User: Which surface of Gar1, an H/ACA RNA-protein complex component from Archaeoglobaceae, does this nanobody cover?

Gar1: MLKRIGIVAKISKTGNIIVKAEYVPKIGADVVDKRLRKIGYVYDVIGPVSQPYVVVRPKDKNPDLSGSELFVVIEDGRGGKGKGKGGRKKGGRKGEGSRKGRNR

Starting nanobody: QVQLVESGGGSVQAGGSLRLSCAASGSTSGIYVMGWYRQAPGKQRELVAAIFDDDLLIYADFVKGRFTISRDNAKNTVYLQMNSLKPEDTAVYYCKARVFYNEGSLERIDYWGQGTQVTVSS

Expert: It covers a face built mostly of strands, where Gar1's nonpolar Ile18, Ile46 and Val55 lie between polar patches around Ser12 and Asp44. All structures and binding outcomes here come from computation, not measurement. Numbering runs sequentially along each chain, without an antibody scheme. Each round edits the parent, the best nanobody so far.

User: Round 1 is D54G/R98L/G104A. Asp54 bonds to Gar1's Asn16 and Arg57, Arg98 to its Asp44 and Val45 backbone, and Gly104 has no steady partner. What happens?

Expert: The set is predicted to be very harmful. No reliable pose emerges, possibly because two salt bridges disappear together.

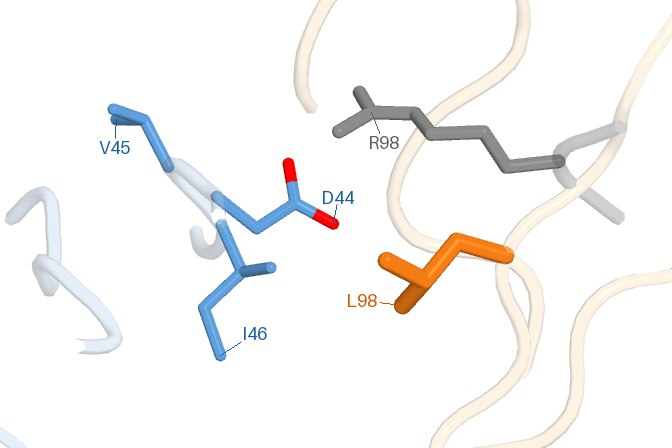
R98L beside Gar1's Asp44, Val45 and Ile46, with the old side chain gray, the new orange and target residues blue. Dashes in these pictures mark polar contacts in a single prediction; the text goes by what most predictions agree on, which may be fewer bonds.

User: What about Y32F/V33K/R98N? In CDR1, Tyr32 rests on Gar1's Tyr43 and hydrogen-bonds to its Asp44, which Val33 grazes and Arg98 pairs with.

Expert: This is predicted to be strongly harmful, and the placement becomes uncertain. Losing both a hydroxyl and an arginine may leave Gar1's Asp44 poorly partnered.

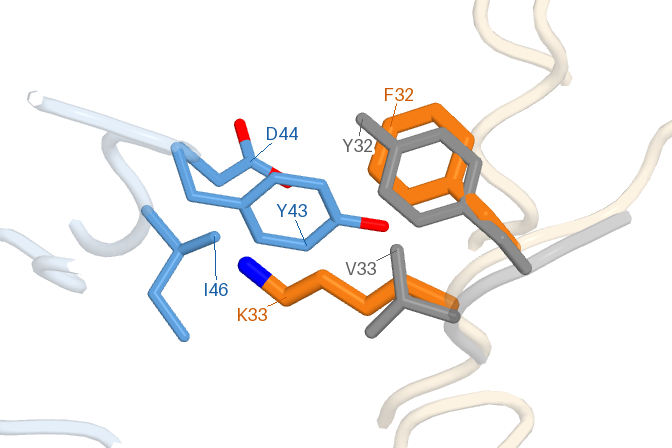
Y32F/V33K overlaid on the parent's pose, near Gar1's Tyr43, Asp44 and Ile46.

User: And D54T/L56F/R108I? Asp54 holds Gar1's Asn16 and Arg57, Leu56 lies against its Ser12, Ile18 and Val55, and Arg108 meets its Ile27 and Tyr43 backbone.

Expert: Together they are predicted to be very harmful. With no dependable pose, lost polar bonds and crowding by phenylalanine are both only guesses.

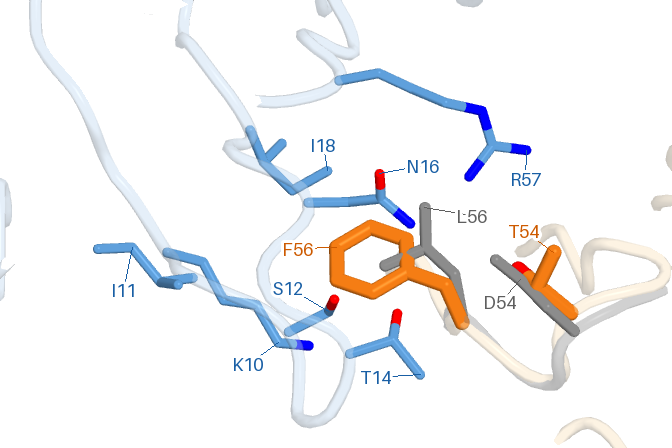
L56F/D54T overlaid on the parent's pose, near Gar1's Ser12, Asn16, Ile18 and Arg57.

User: Round 4 is I58L. Ile58, in CDR2, sits against Gar1's Ile18, Ile46 and Tyr53.

Expert: The swap is predicted to be harmful. The pose shifts, and of those target residues leucine keeps only Tyr53. The two isomers are equally large, so branching probably matters.

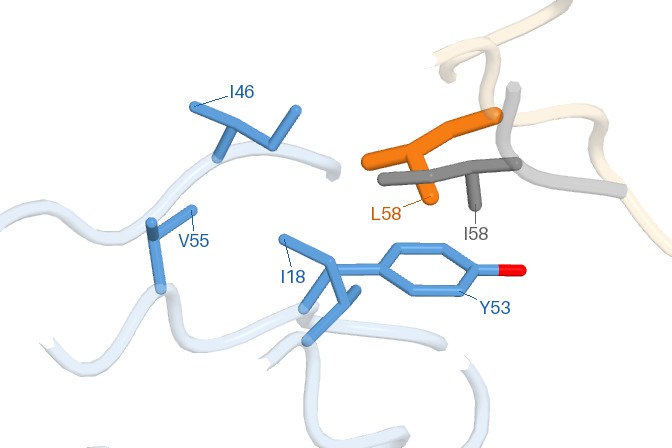
I58L beside Gar1's Ile18, Ile46, Tyr53 and Val55.

User: How does L56T/E103P/E107V fare? Leu56 touches Gar1's Ser12, Ile18 and Val55, while neither CDR3 glutamate has a steady contact.

Expert: It is predicted to be helpful, and becomes the parent. Thr56 still packs against Gar1's Ser12 and Ile18, and hydrogen-bonds to its Ser12 and Asn16. A small hydroxyl side chain seems to suit this polar edge, though Pro103 and Val107 could contribute without lasting contacts.

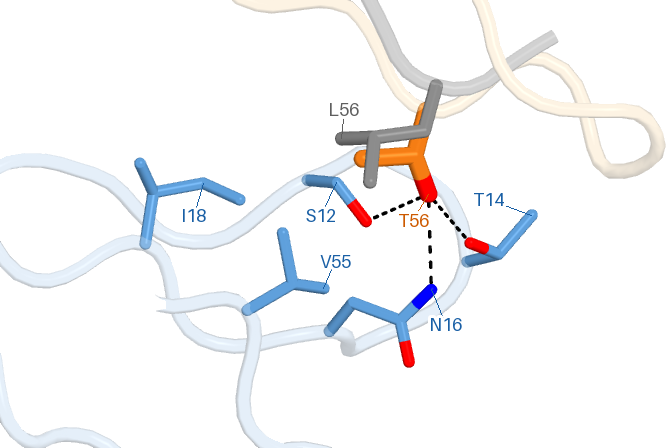
L56T beside Gar1's Ser12, Asn16, Ile18 and Val55.

User: Round 6 is D54T/I58Q/F100L. Asp54 now bonds to Gar1's Thr14 and Asn16, Ile58 covers its Ile18, Ile46 and Tyr53, and Phe100 brushes its Tyr43.

Expert: The combination is predicted to be severely harmful. No trustworthy pose results, perhaps because a carboxylate goes while a polar amide lands on a greasy patch.

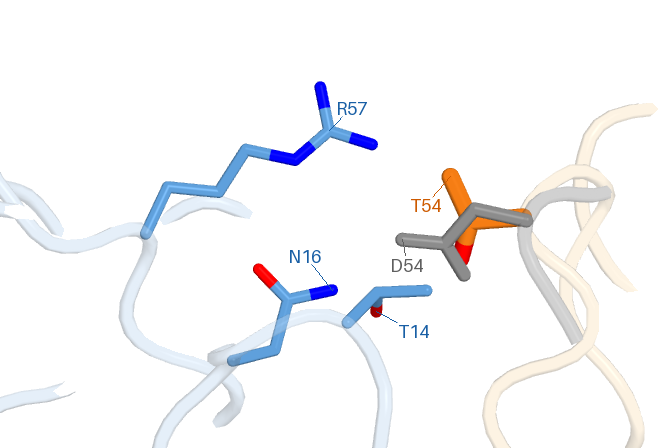
D54T overlaid on the parent's pose, near Gar1's Thr14, Asn16 and Arg57.

User: What of L57T/R98H/F100H? Leu57 grazes Gar1's Lys10, Arg98 bonds to its Asp44 and Val45 backbone, and Phe100 skims its Tyr43.

Expert: These edits are predicted to be helpful, and all carry forward. In a shifted pose, both histidines hydrogen-bond to Gar1's Asp44. His98 also packs against its Ile46, His100 packs against and bonds to its Tyr43, and the backbone of Thr57 bonds to its Lys10. Rings that both pack and donate hydrogen bonds plausibly suit this mixed surface, but no edit is isolated.

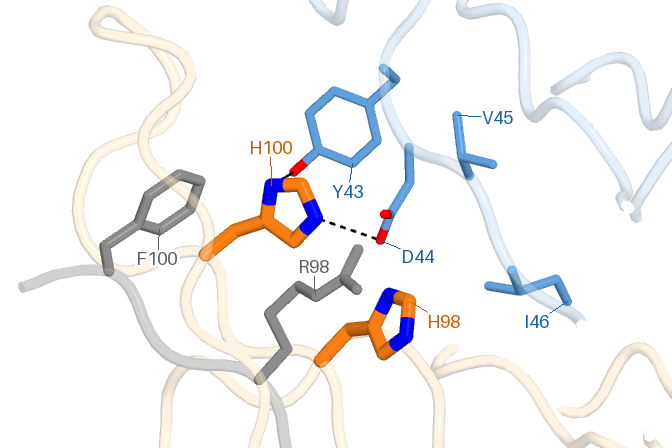
R98H/F100H beside Gar1's Tyr43, Asp44, Val45 and Ile46.

User: Round 8 is F52W. Phe52, in CDR2, lies over Gar1's Ile18, Ile46 and Val55.

Expert: Tryptophan is predicted to be harmful. It reaches the same residues, but the nanobody's Tyr32, Ile58 and His98 each lose some packing. The larger ring may hold its neighbours off the target.

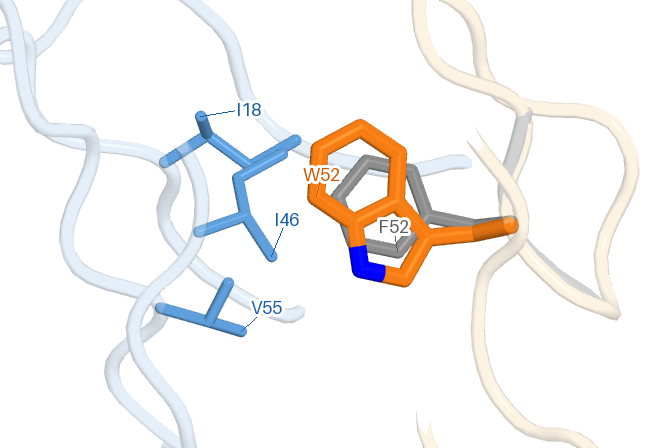
F52W beside Gar1's Ile18, Ile46 and Val55, with the parent overlaid on the new pose.

User: And F52D/D55E/T56G? Phe52 covers that same cluster, Asp55 grazes Gar1's Lys13, and Thr56 touches its Lys10 and Ser12 and bonds to the Lys13 backbone.

Expert: This trio is predicted to be very harmful, leaving the complex ill-defined. Burying a charge against nonpolar residues is probably costly, as may be stripping away the threonine side chain.

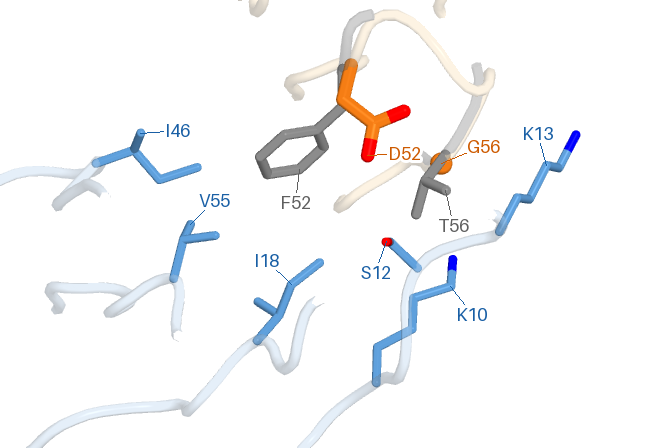
F52D/T56G overlaid on the parent's pose, near Gar1's Ser12, Lys13, Ile18 and Ile46.

User: Round 10 is T56I, at the threonine that meets Gar1's Lys10, Ser12 and Lys13 backbone.

Expert: Even alone, it is predicted to be strongly harmful. No convincing pose remains. Isoleucine keeps the branching but adds bulk and lacks the hydroxyl, suggesting that this spot prefers something small and polar.

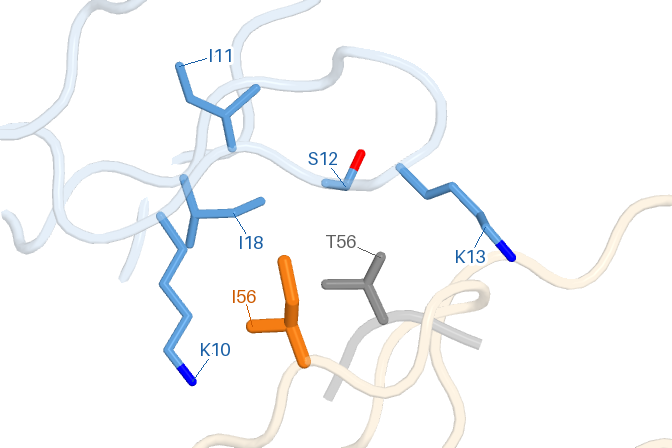
T56I beside Gar1's Lys10, Ser12, Lys13 and Ile18.

User: What does F52L do? Phe52 still rests on Gar1's Ile18, Ile46 and Val55.

Expert: Leucine is predicted to be helpful and joins the parent. It only brushes Gar1's Ser12, Ile18 and Ile46, but the nanobody's Val33 and framework Leu47 now reach Ile46, while its Ile58 loses that contact. A smaller nonpolar residue may let the surrounding surface settle closer.

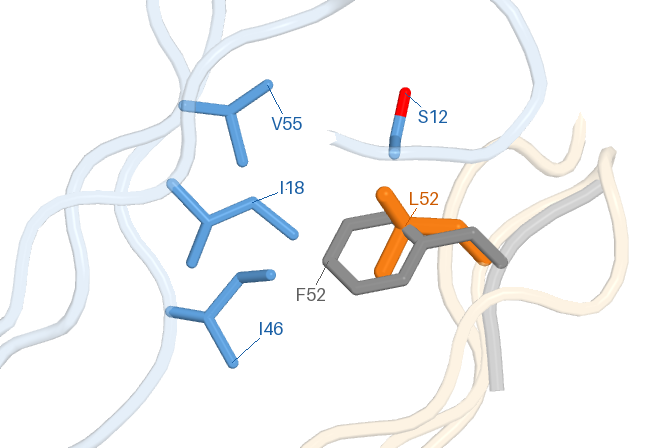
F52L beside Gar1's Ser12, Ile18, Ile46 and Val55.

User: Round 12 is Y32W. Tyr32 now hydrogen-bonds to Gar1's Asn16 and packs against its Tyr43, Asp44 and Val55.

Expert: The edit is predicted to be very harmful. Tryptophan adds contact with Gar1's Ile46 but drops the Asn16 bond. The pose moves, and the framework's Tyr37 and Leu47 slip from Gar1's Gly47 toward its Pro48. Tyrosine's hydroxyl may help keep the nanobody aligned.

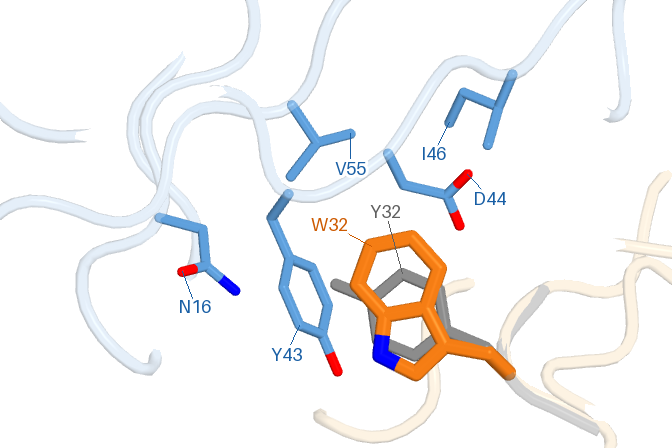
Y32W beside Gar1's Asn16, Tyr43, Asp44 and Ile46, with the parent overlaid on the new pose.

User: How about Y32F/L106G/R108H? Tyr32 has those same partners. In CDR3, Leu106 covers Gar1's Ile27, Gly28 and Tyr41, and Arg108 meets its Ile27, Asp44 and Val45 backbone.

Expert: They are predicted to be highly harmful. The pose shifts, Phe32 packs but cannot bond to Gar1's Asn16, and Gly106 and His108 hardly reach the target. Weakening two loops at once probably explains it.

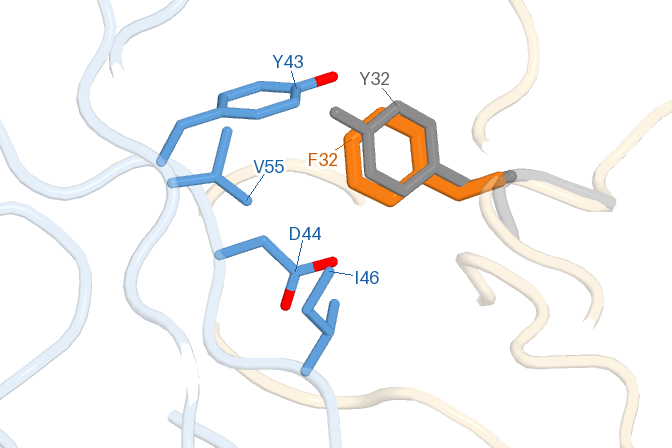
Y32F beside Gar1's Tyr43, Asp44, Ile46 and Val55, with the parent overlaid on the new pose.

User: Round 14 is Y32W/T56Q/I58W. Tyr32 bonds to Gar1's Asn16, Thr56 meets its Ser12 and Lys13 backbone, and Ile58 lies on its Ile18 and Tyr53.

Expert: This is predicted to be severely harmful, with no credible pose. All three side chains grow, so crowding is plausible, and Y32W alone may suffice.

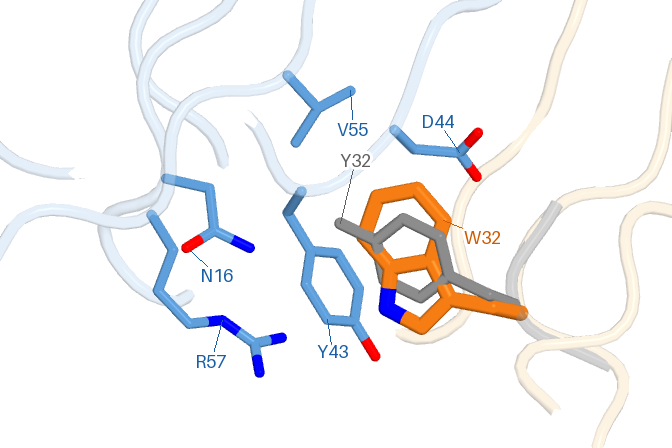
Y32W overlaid on the parent's pose, near Gar1's Asn16, Tyr43, Asp44 and Val55.

User: And Y32H/L52F/H100R? Tyr32 spans Gar1's Asn16, Tyr43, Asp44 and Val55, Leu52 skims its Ser12, Ile18 and Ile46, and His100 holds its Tyr43 and Asp44.

Expert: The set is predicted to be very harmful. Arg100 gains a salt bridge to Gar1's Asp44 and Phe52 covers the nonpolar cluster again, but His32 only grazes the target. The new charge pair apparently cannot offset losing tyrosine and reversing F52L.

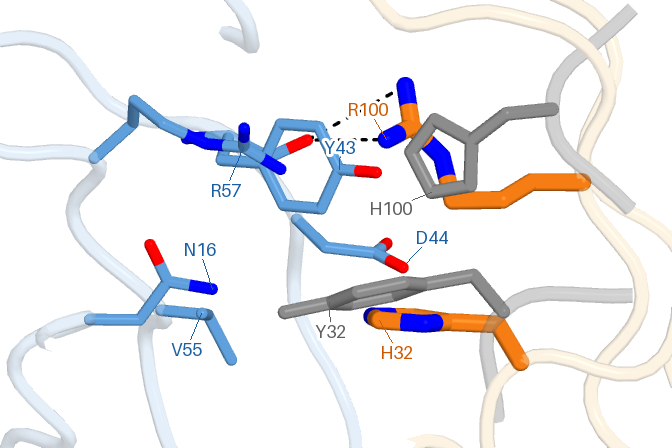
Y32H/H100R beside Gar1's Asn16, Tyr43, Asp44 and Val55.

User: Round 16 is V33G/L52I/D54L. Val33 packs against Gar1's Ile46, Leu52 touches it lightly, and Asp54 hydrogen-bonds to Gar1's Ser12, Lys13 and Thr14.

Expert: Their joint effect is predicted to be strongly harmful. The placement is unresolved. Leucine cannot reproduce aspartate's side-chain bonds, a likely cost, though the other edits may share the blame.

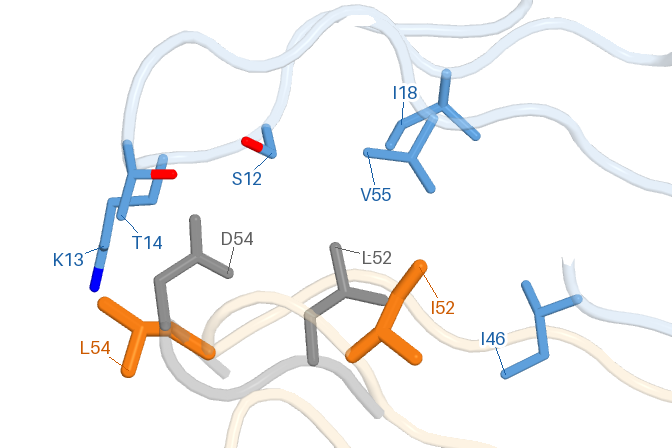
D54L/L52I beside Gar1's Ser12, Lys13, Thr14 and Ile46.

User: What about L52F/I58L/H100K? Leu52 brushes Gar1's Ser12, Ile18 and Ile46, Ile58 packs against its Ile18 and Tyr53, and His100 lies on its Tyr43 and bonds to its Asp44.

Expert: This is predicted to be very harmful. Phe52 and Leu58 both pack, but Lys100 bonds to Gar1's Tyr43 backbone and misses its Asp44, and Tyr32 loses its hold on Gar1's Asn16 and Val55. The two nonpolar choices already fare worse in single comparisons, so lysine's share is unclear.

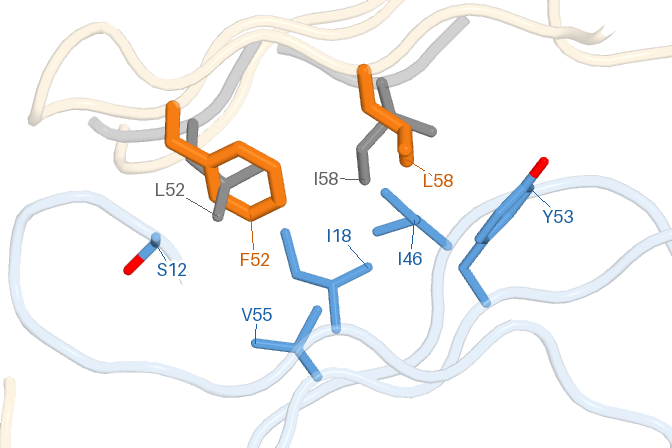
I58L/L52F beside Gar1's Ile18, Ile46, Tyr53 and Val55.

User: Round 18 is D54V/D55S/R108T. Asp54 bonds to Gar1's Ser12, Lys13 and Thr14, Asp55 grazes that lysine, and Arg108 reaches Gar1's Ile27, Asp44 and Val45.

Expert: These are predicted to be highly harmful. Val54 and Thr108 make no lasting contact, and Ser55 still only skims Gar1's Lys13. The nanobody's Asp53 picks up Gar1's Ser12, which seems too little to replace two polar anchors.

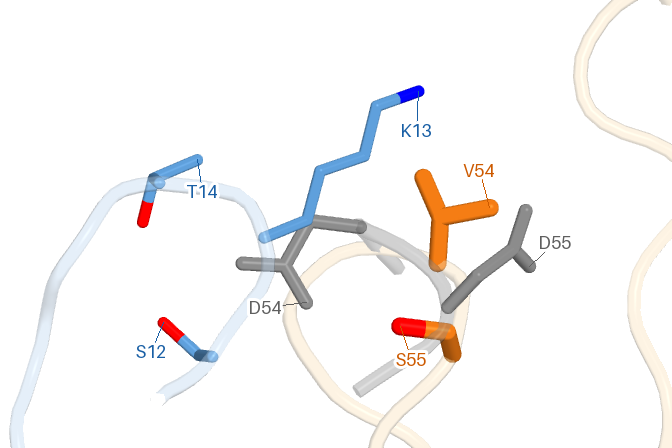
D54V/D55S beside Gar1's Ser12, Lys13 and Thr14.

User: Which design comes out best overall?

Expert: The one from round 11, carrying F52L/L56T/L57T/R98H/F100H/E103P/E107V. It is predicted to bind far better than the start, with a confidently modelled interface.

Its sequence: QVQLVESGGGSVQAGGSLRLSCAASGSTSGIYVMGWYRQAPGKQRELVAAILDDDTTIYADFVKGRFTISRDNAKNTVYLQMNSLKPEDTAVYYCKAHVHYNPGSLVRIDYWGQGTQVTVSS

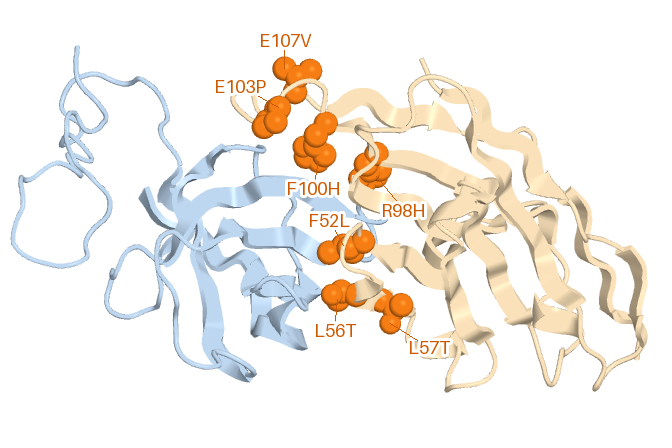
The whole final complex, with Gar1 pale blue, the nanobody pale orange and side chains that differ from the start as orange spheres.

User: So what does Gar1 want from a binder?

Expert: Over Gar1's Ile18, Ile46 and Tyr53, the predictions favor modest nonpolar side chains: leucine at binder position 52 and isoleucine at 58, supported by Val33 and Leu47. At its polar Ser12 to Thr14 edge, they favor the binder's Thr56 and Asp54. The binder's Tyr32 supplies both a ring for packing and a hydroxyl for Gar1's Asn16.

Around Gar1's Tyr43 and Asp44, they favor hydrogen-bond donors that also pack: the binder's His98, His100 and Arg108, with Leu106 covering Gar1's Ile27 nearby. The framework's Tyr37 and Asp61 add bonds to Gar1's Gly47 and Lys20. Support for Asp54 and the CDR3 residues comes only from combined edits, so it is less certain.

The predictions argue against large rings at binder position 52, leucine at 58, bulky nonpolar residues at 56, and replacing Tyr32, Asp54 or Arg108.